# Fitting a minibinder to a Sphingomonas GAF domain

How does a small protein grip a surface where greasy side chains lie next to charges of both signs? It has to cover the hydrophobic groups without cutting the charged ones off from water, unless it can offer them a partner instead. That is the problem posed by a helical site on our target, a GAF domain-containing protein from Sphingomonas.

Target sequence: MSPSVETVRQRAVDRSGVLGGRGSGDLQRIVERAAKIFQTPLAAISIIDHQRQWFAAGVGLGGSETPRSVSFCAHAIHRPGEPLVVEDARQDPRFSNNPLVTSDPGVRFYAGVPLVDRMGYALGALCVVDMTPRERPENLIELTMLGHEAEGALRR

Starting minibinder, 66 residues: RRRVEVDKSVLKYLSSEERRRVYSYLRRYKKLFESAGLSREERIFIVLSVLFGVEKEDGKRYLYVN

Structure prediction before any mutation:
Amino acid sequence: MSPSVETVRQRAVDRSGVLGGRGSGDLQRIVERAAKIFQTPLAAISIIDHQRQWFAAGVGLGGSETPRSVSFCAHAIHRPGEPLVVEDARQDPRFSNNPLVTSDPGVRFYAGVPLVDRMGYALGALCVVDMTPRERPENLIELTMLGHEAEGALRR
Amino acid sequence: RRRVEVDKSVLKYLSSEERRRVYSYLRRYKKLFESAGLSREERIFIVLSVLFGVEKEDGKRYLYVN
């Protein structure tokens, strides 16, 4: 029996070294740059590790992890190579009942780019988050570039 | 930290090492910029934002470099 897609993806997370701190200083600089460019109160590099979202780097976060079930980034990893943009989470059926939306902090806007390893397996995402809705940015190129920088930091 | 105004001459204000990093990024992301249809000026601004950060103050743009 072939391993599931999720089993193979989790193996990529395990071998990346990110959970052990690989690239951590560079990842934090990248997240801080993303928050500054997008002027958002929250930004993160999140890793989808089994049934948790673990933050390899972050700005404005209240803790080091959440359950995977509340993660926006857990949705982003399903489409490697595509940004996930949610203009107003209250109007998106994937997120409208999410505790992060209906309660504190009251997430509204999310933009995230999947982070992939050399083989193309998504480890997690670089994201920016706001509690105020926003129109889709005209150009997500800076987030894409920072995502590529994060992938590079993980490969070093 | 030293403040540098982002105008048409911004590259002249950078150190040789800072400028080399800008050219390296322009080269590294050339295909991404081409697919997005960006002018050279737009590409430089984006690279400066990513590498150094750009602040907007009184309608002018600045970067702060070490």

The target's Ile141, Met145 and Leu146 supply hydrophobic surface, with Glu142, Thr144, His148 and Glu149 alongside. Another helical stretch presents Arg33, Lys36 and Ile37.

Each round makes one substitution in the running best, which at first is the starting design. All structures and effects on binding here are computational predictions rather than measurements.

## Round 1: Y25R

Tyr25, in the binder's first helix, lies against the target's Glu149 and hydrogen-bonds to it. Would Y25R make the binder better?

Probably not; predicted binding looks unchanged, and the tyrosine stays. Arg25 forms a salt bridge with the same glutamate, so one polar interaction may roughly pay for the other in this design.

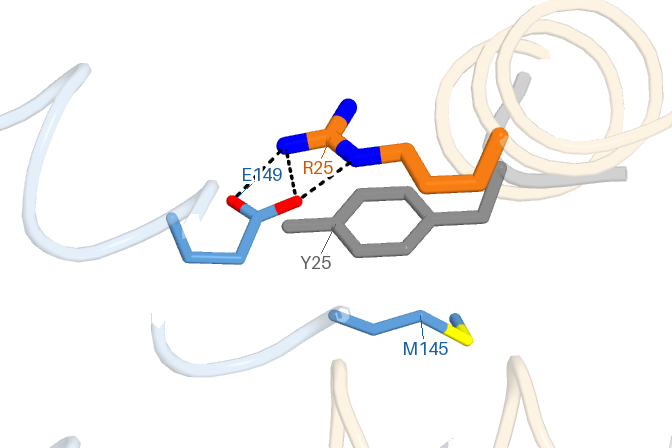
Y25R near the target's Met145 and Glu149, with the old side chain in gray, the new one in orange and target residues in blue. These views use one predicted model apiece and draw its polar contacts as dashes; the text counts only contacts that most of the models share.

## Round 2: Y29F

One turn along, the binder's Tyr29 rests on the target's Met145 and His148 and hydrogen-bonds to Glu149. Is complex formation favoured or disfavoured by Y29F?

Disfavoured, in the prediction. Phe29 keeps both packing contacts but cannot make the hydrogen bond. The hydroxyl appears useful, though not necessarily through this particular bond.

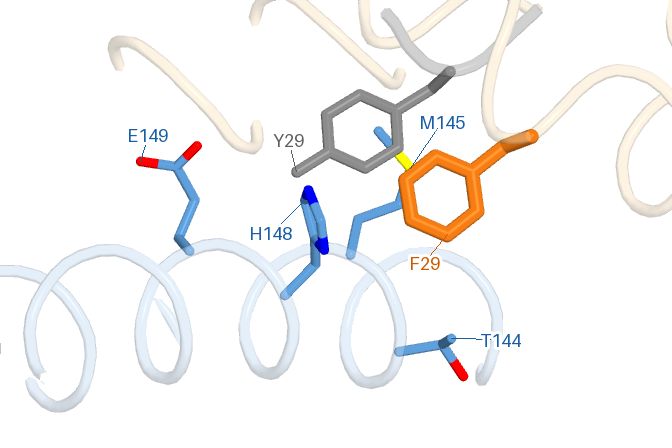
Y29F beside the target's Thr144, Met145, His148 and Glu149.

## Round 3: F52Y

Phe52, in the binder's second helix, hydrogen-bonds through its backbone to the target's Arg33. Is the F52Y variant a stronger binder?

Yes, it is predicted to be stronger, and it becomes the running best. Tyr52 makes the same backbone bond, and its hydroxyl finds no target partner, so the contacts do not explain the gain.

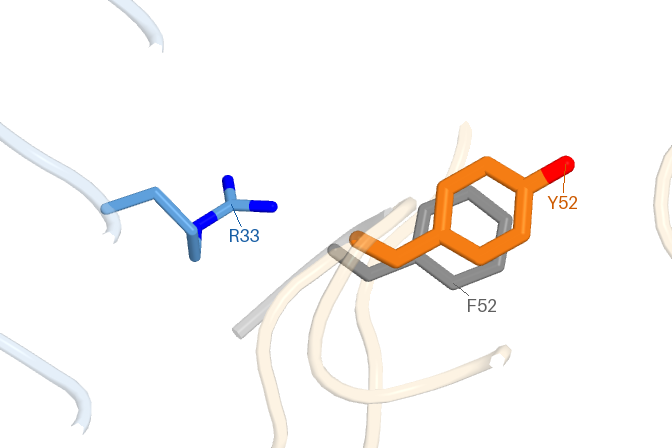
F52Y with the target's Arg33.

## Round 4: Y25R

With Tyr52 in place, the binder's Tyr25 still touches and hydrogen-bonds to the target's Glu149. Is Y25R good or bad for binding now?

Bad, by the computation. Arg25 again forms a salt bridge with Glu149, and nothing in the contacts shows why the same exchange now carries a cost. A substitution that looks neutral in one design need not be neutral in the next.

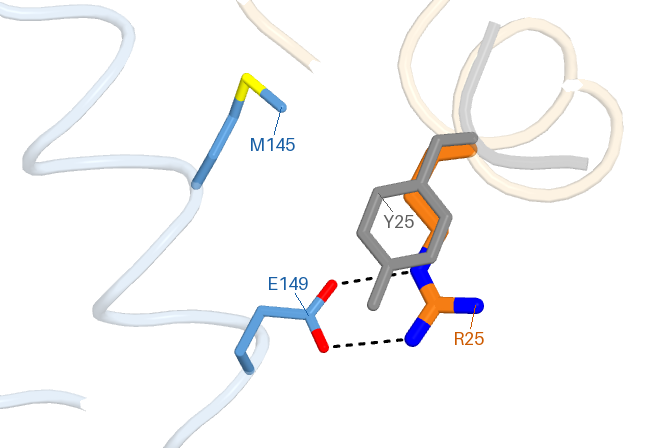
Y25R in the Tyr52 design, near the target's Met145 and Glu149.

## Round 5: L32F

Leu32, in the binder's first helix, leans on the target's Ile141. Would L32F improve the binder?

Probably not; predicted binding is far worse. Phe32 still meets Ile141, but contacts shift around it. The binder's Phe33 and Ile46 both leave the target's Met145, which Tyr25 now touches. The binder's Arg28 moves to the target's His148, while Arg21 takes over the salt bridge to Glu149. The bulky ring seems to fit only by disturbing the hydrophobic packing nearby.

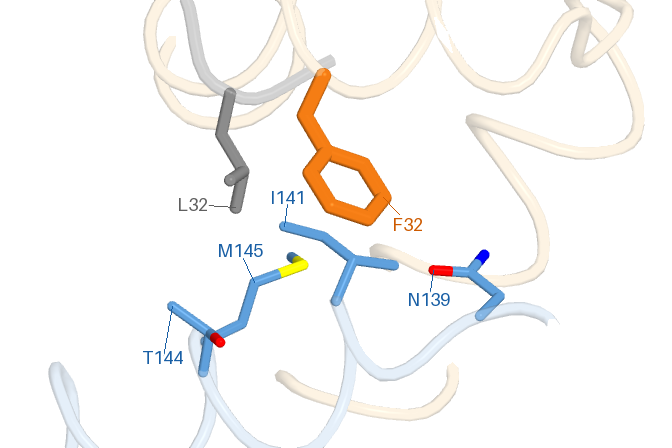
L32F among the target's Asn139, Ile141, Thr144 and Met145.

## Round 6: V50L

The binder's Val50, in the second helix, nestles against the target's Glu142, Met145 and Leu146, and its backbone hydrogen-bonds to Arg33. Does V50L favour or disfavour the complex?

The modelled complex is disfavoured. Leu50 keeps the other contacts but loses Glu142, and its neighbour Leu51 loses a backbone bond to the target's Arg33. The longer side chain may nudge this end of the helix out of position.

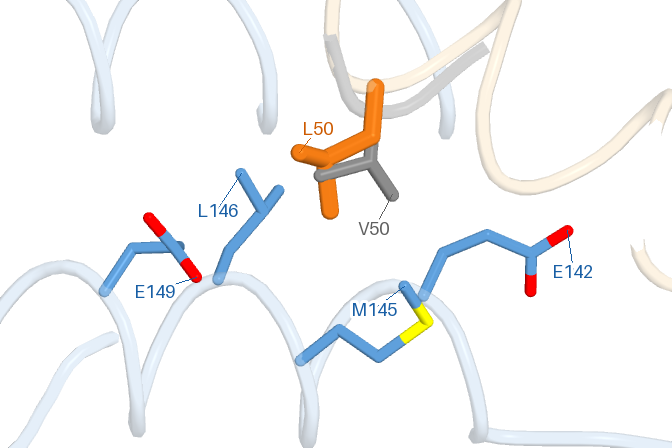
V50L with the target's Glu142, Met145, Leu146 and Glu149.

## Round 7: R28I

Arg28, in the binder's first helix, forms a salt bridge with the target's Glu149. Does the R28I variant bind more strongly?

No, it is expected to be weaker. Ile28 makes no lasting contact with the target. A short, uncharged side chain presumably has little to offer an acidic neighbour.

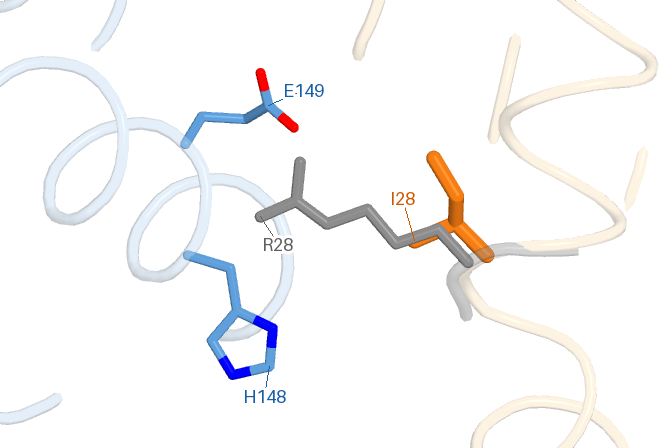
R28I near the target's His148 and Glu149.

## Round 8: Y29F

In the running best, the binder's Tyr29 lies on the target's Met145 and His148, without its earlier hydrogen bond to Glu149. Is Y29F good or bad for binding here?

Bad, with a large predicted loss. Phe29 touches the same two residues, so no lost contact accounts for it. Removing the hydroxyl hurts in both designs, which suggests that its value goes beyond any single hydrogen bond.

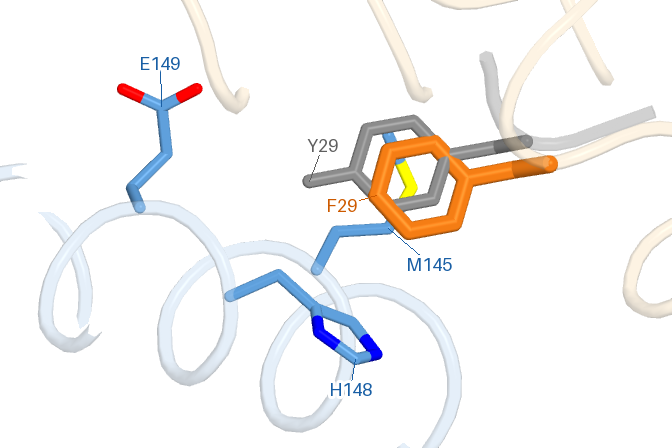
Y29F in the Tyr52 design, beside the target's Met145, His148 and Glu149.

## Round 9: E55Y

Glu55, on the binder's second strand, pairs with the target's Lys36 in a salt bridge. Would E55Y make a better binder?

Probably not; the prediction is far worse. The variant cannot be placed reliably on the target, so its contacts are unknown. Losing the negative charge opposite the lysine is a likely cause.

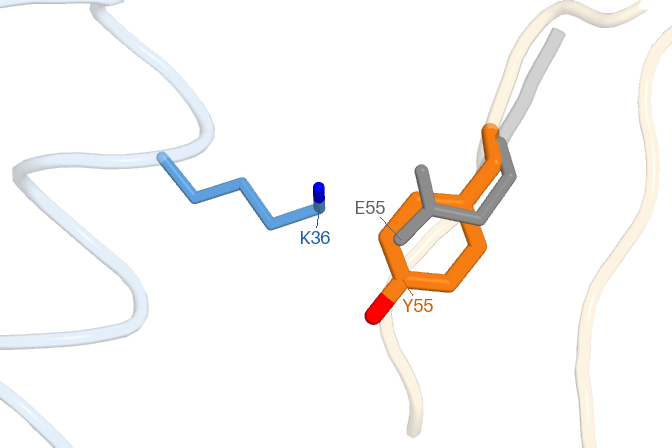
E55Y laid onto the earlier design's pose, with the target's Lys36.

## Round 10: G53F

Gly53 sits in a binder loop and only grazes the target's Arg33. Is complex formation favoured or disfavoured by G53F?

Strongly disfavoured, in the computation, and no trustworthy binding arrangement emerges. Glycine takes little room and allows backbone angles that other residues resist, so phenylalanine may crowd the site or distort the loop.

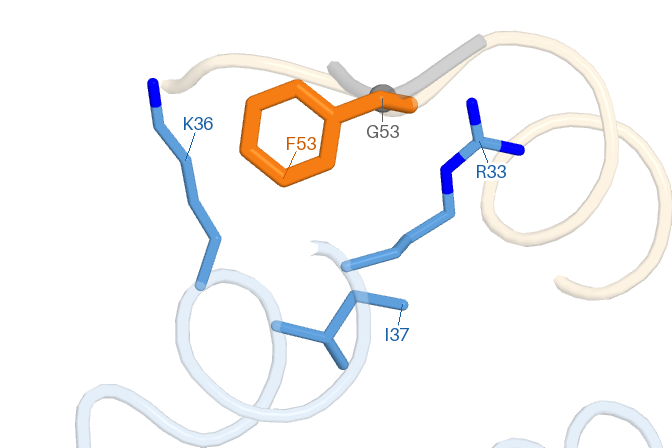
G53F near the target's Arg33, Lys36 and Ile37.

## Round 11: E55L

E55L puts an aliphatic side chain where the binder's Glu55 forms its salt bridge with the target's Lys36. Is this variant a stronger binder?

No, it is predicted to be far weaker, and its position on the target is uncertain. Leucine and tyrosine differ in shape but fare alike, which points to the missing carboxylate.

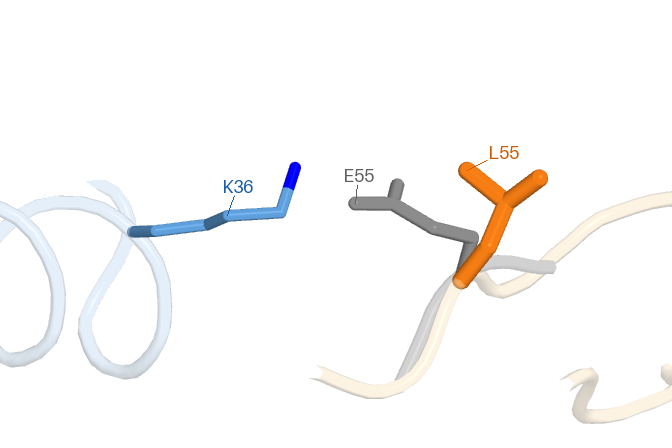
E55L superimposed on the earlier design's pose, beside the target's Lys36.

## Round 12: F33Y

Phe33, in the binder's first helix, covers the target's Ile141 and Met145. Is F33Y good or bad for binding?

Bad, as modelled. Tyr33 retains both contacts. One possible cost is that its hydroxyl sits near hydrophobic surface with no hydrogen-bond partner on the target.

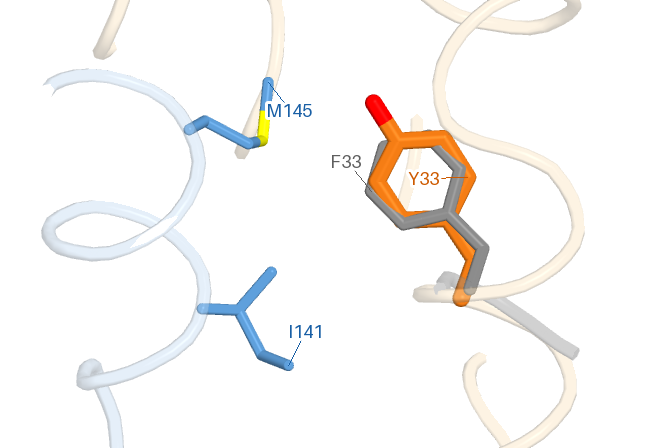
F33Y with the target's Ile141 and Met145.

## Round 13: L51W

Leu51, in the binder's second helix, makes a backbone hydrogen bond to the target's Arg33. Would L51W make the binder better?

Probably not; it looks far worse in the prediction. Trp51 reaches the target's Glu149, but the bond to Arg33 disappears. Making room for the indole probably displaces the backbone.

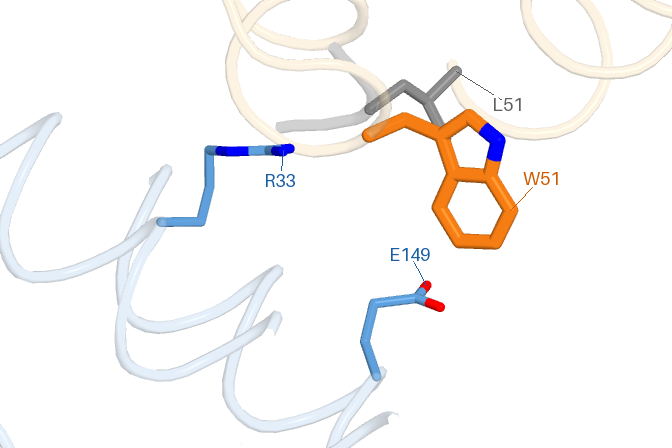
L51W with the target's Arg33 and Glu149.

## Round 14: Y29I

The ring of the binder's Tyr29 rests against the target's Met145 and His148. Does Y29I, which swaps it for a branched aliphatic group, favour or disfavour the complex?

The complex is predicted to be heavily disfavoured, with no dependable placement of the binder. Isoleucine offers neither ring nor hydroxyl. Together with Y29F, this suggests that hydrophobicity alone is not enough here.

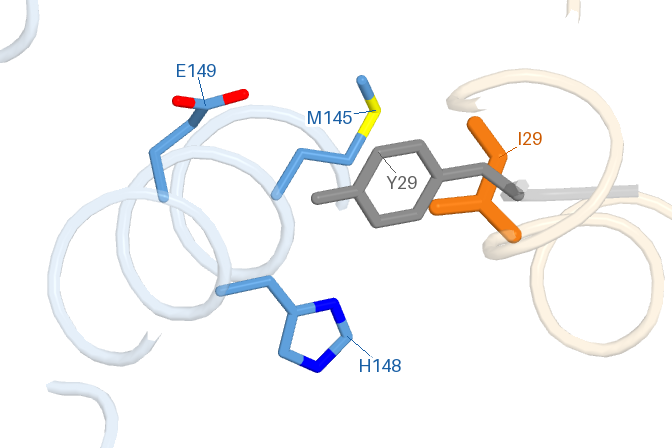
Y29I near the target's Met145, His148 and Glu149.

## Round 15: L32I

The binder's Leu32 touches the target's Ile141, and L32I keeps its size while moving the branch toward the backbone. Is this variant a stronger binder?

No, its computed binding is weaker, although Ile32 still touches Ile141. Since phenylalanine also loses here, leucine's particular shape may matter, as may its greater tendency to form a helix.

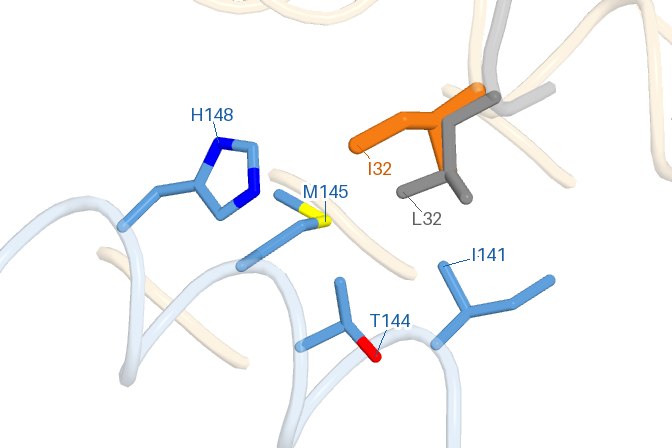
L32I among the target's Ile141, Thr144, Met145 and His148.

## Round 16: L38K

Leu38, in the loop between the binder's helices, also lies against the target's Ile141. Is L38K good or bad for binding?

Good, in the prediction, and it joins F52Y in the running best. Lys38 keeps the Ile141 contact. The binder's Tyr29 gains a hydrogen bond to the target's His148, while Arg28 loses its salt bridge to Glu149 and Phe33 leaves Met145. Lysine's hydrocarbon stem can plausibly stand in for leucine, and its charge may suit the target's nearby Glu138, though no salt bridge appears.

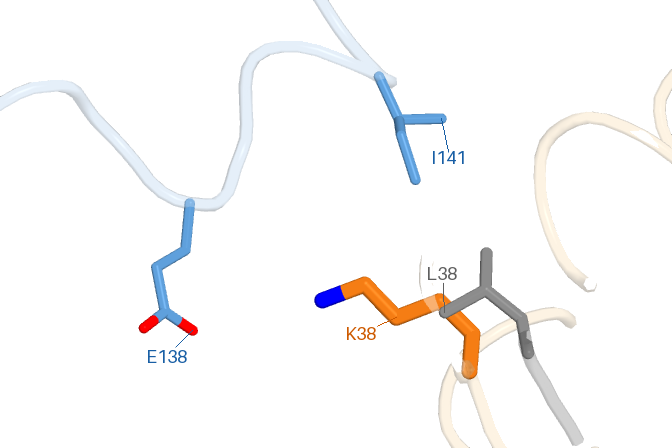
L38K beside the target's Glu138 and Ile141.

## Round 17: Y25W

The binder's Tyr25 continues to rest on the target's Glu149 and hydrogen-bond to it. Would Y25W improve the binder?

Probably not; modelled binding is far worse. Trp25 touches the target's Met145 and Glu149 but makes no hydrogen bond. The binder's Tyr29 switches its bond from His148 to Glu149, Arg28 regains its salt bridge, and Leu32 reaches the target's Thr144. These gains apparently cannot make up for a bulkier ring and a lost polar link at position 25.

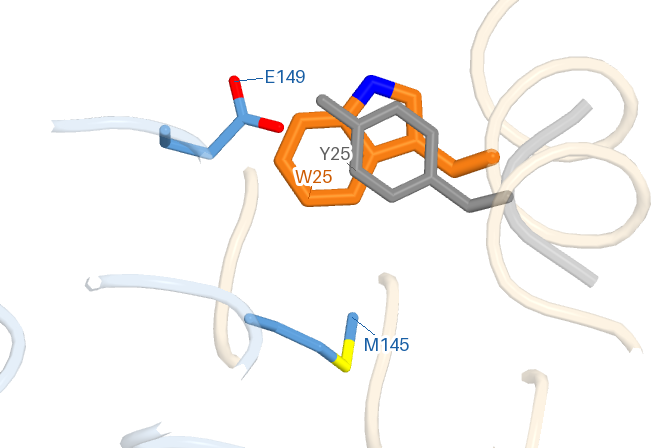
Y25W with the target's Met145 and Glu149.

## Round 18: K38E

The binder's Lys38 lies against the target's Ile141, and K38E reverses its charge. Is complex formation favoured or disfavoured?

Disfavoured, by a wide computed margin, so the lysine stays. Glu38 leaves Ile141 and hydrogen-bonds to the target's Asn139. The binder's Tyr29 loses its bond to His148, while Arg28, Leu32 and Phe33 regain contacts with the target's Glu149, Thr144 and Met145, respectively. Poorer packing on Ile141 and repulsion from the target's Glu138 may both contribute.

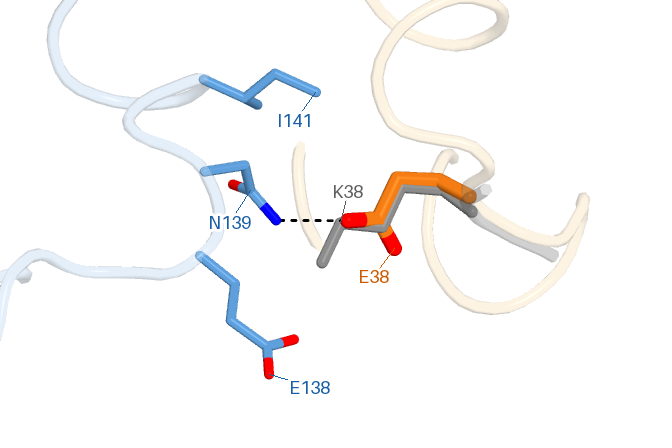
K38E near the target's Glu138, Asn139 and Ile141.

## The resulting design

The best design carries F52Y and L38K and is predicted to bind far better than the start, through a confidently modelled interface.

Final sequence: RRRVEVDKSVLKYLSSEERRRVYSYLRRYKKLFESAGKSREERIFIVLSVLYGVEKEDGKRYLYVN

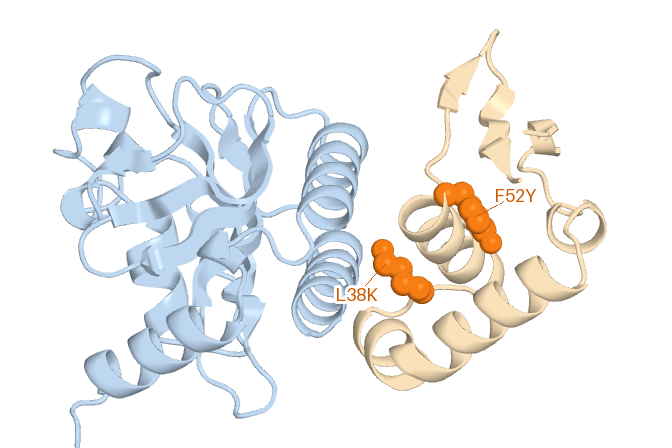
The final complex, with the target in pale blue, the binder in pale orange and the side chains from F52Y and L38K as orange spheres.

## What this target wants from a binder

The predictions favour a closely fitted hydrophobic centre. The binder's Leu32 and Phe33 cover the target's Ile141, Ile46 and Val50 meet Glu142 and Met145, and Val50 also reaches Leu146. Extra bulk at 32 or 50, altered branching at 32 and a hydroxyl at 33 all look unfavourable.

Around that centre, they favour side chains that combine packing with polarity: the binder's Tyr25 against the target's Glu149, Tyr29 against Met145 and His148, and Lys38 against Ile141. Position 55 prefers glutamate, opposite the target's Lys36. Arginine beats isoleucine at 28, although its salt bridge is absent from the final complex, and tyrosine beats phenylalanine at 52 for reasons that remain unclear.

Finally, the predictions favour keeping the backbone bonds from the binder's Val50 and Leu51 to the target's Arg33, with glycine in the loop at 53. The largest predicted losses come from bulkier rings at 25, 32, 51 or 53, from replacing Tyr29 or Glu55, and from a negative charge at 38.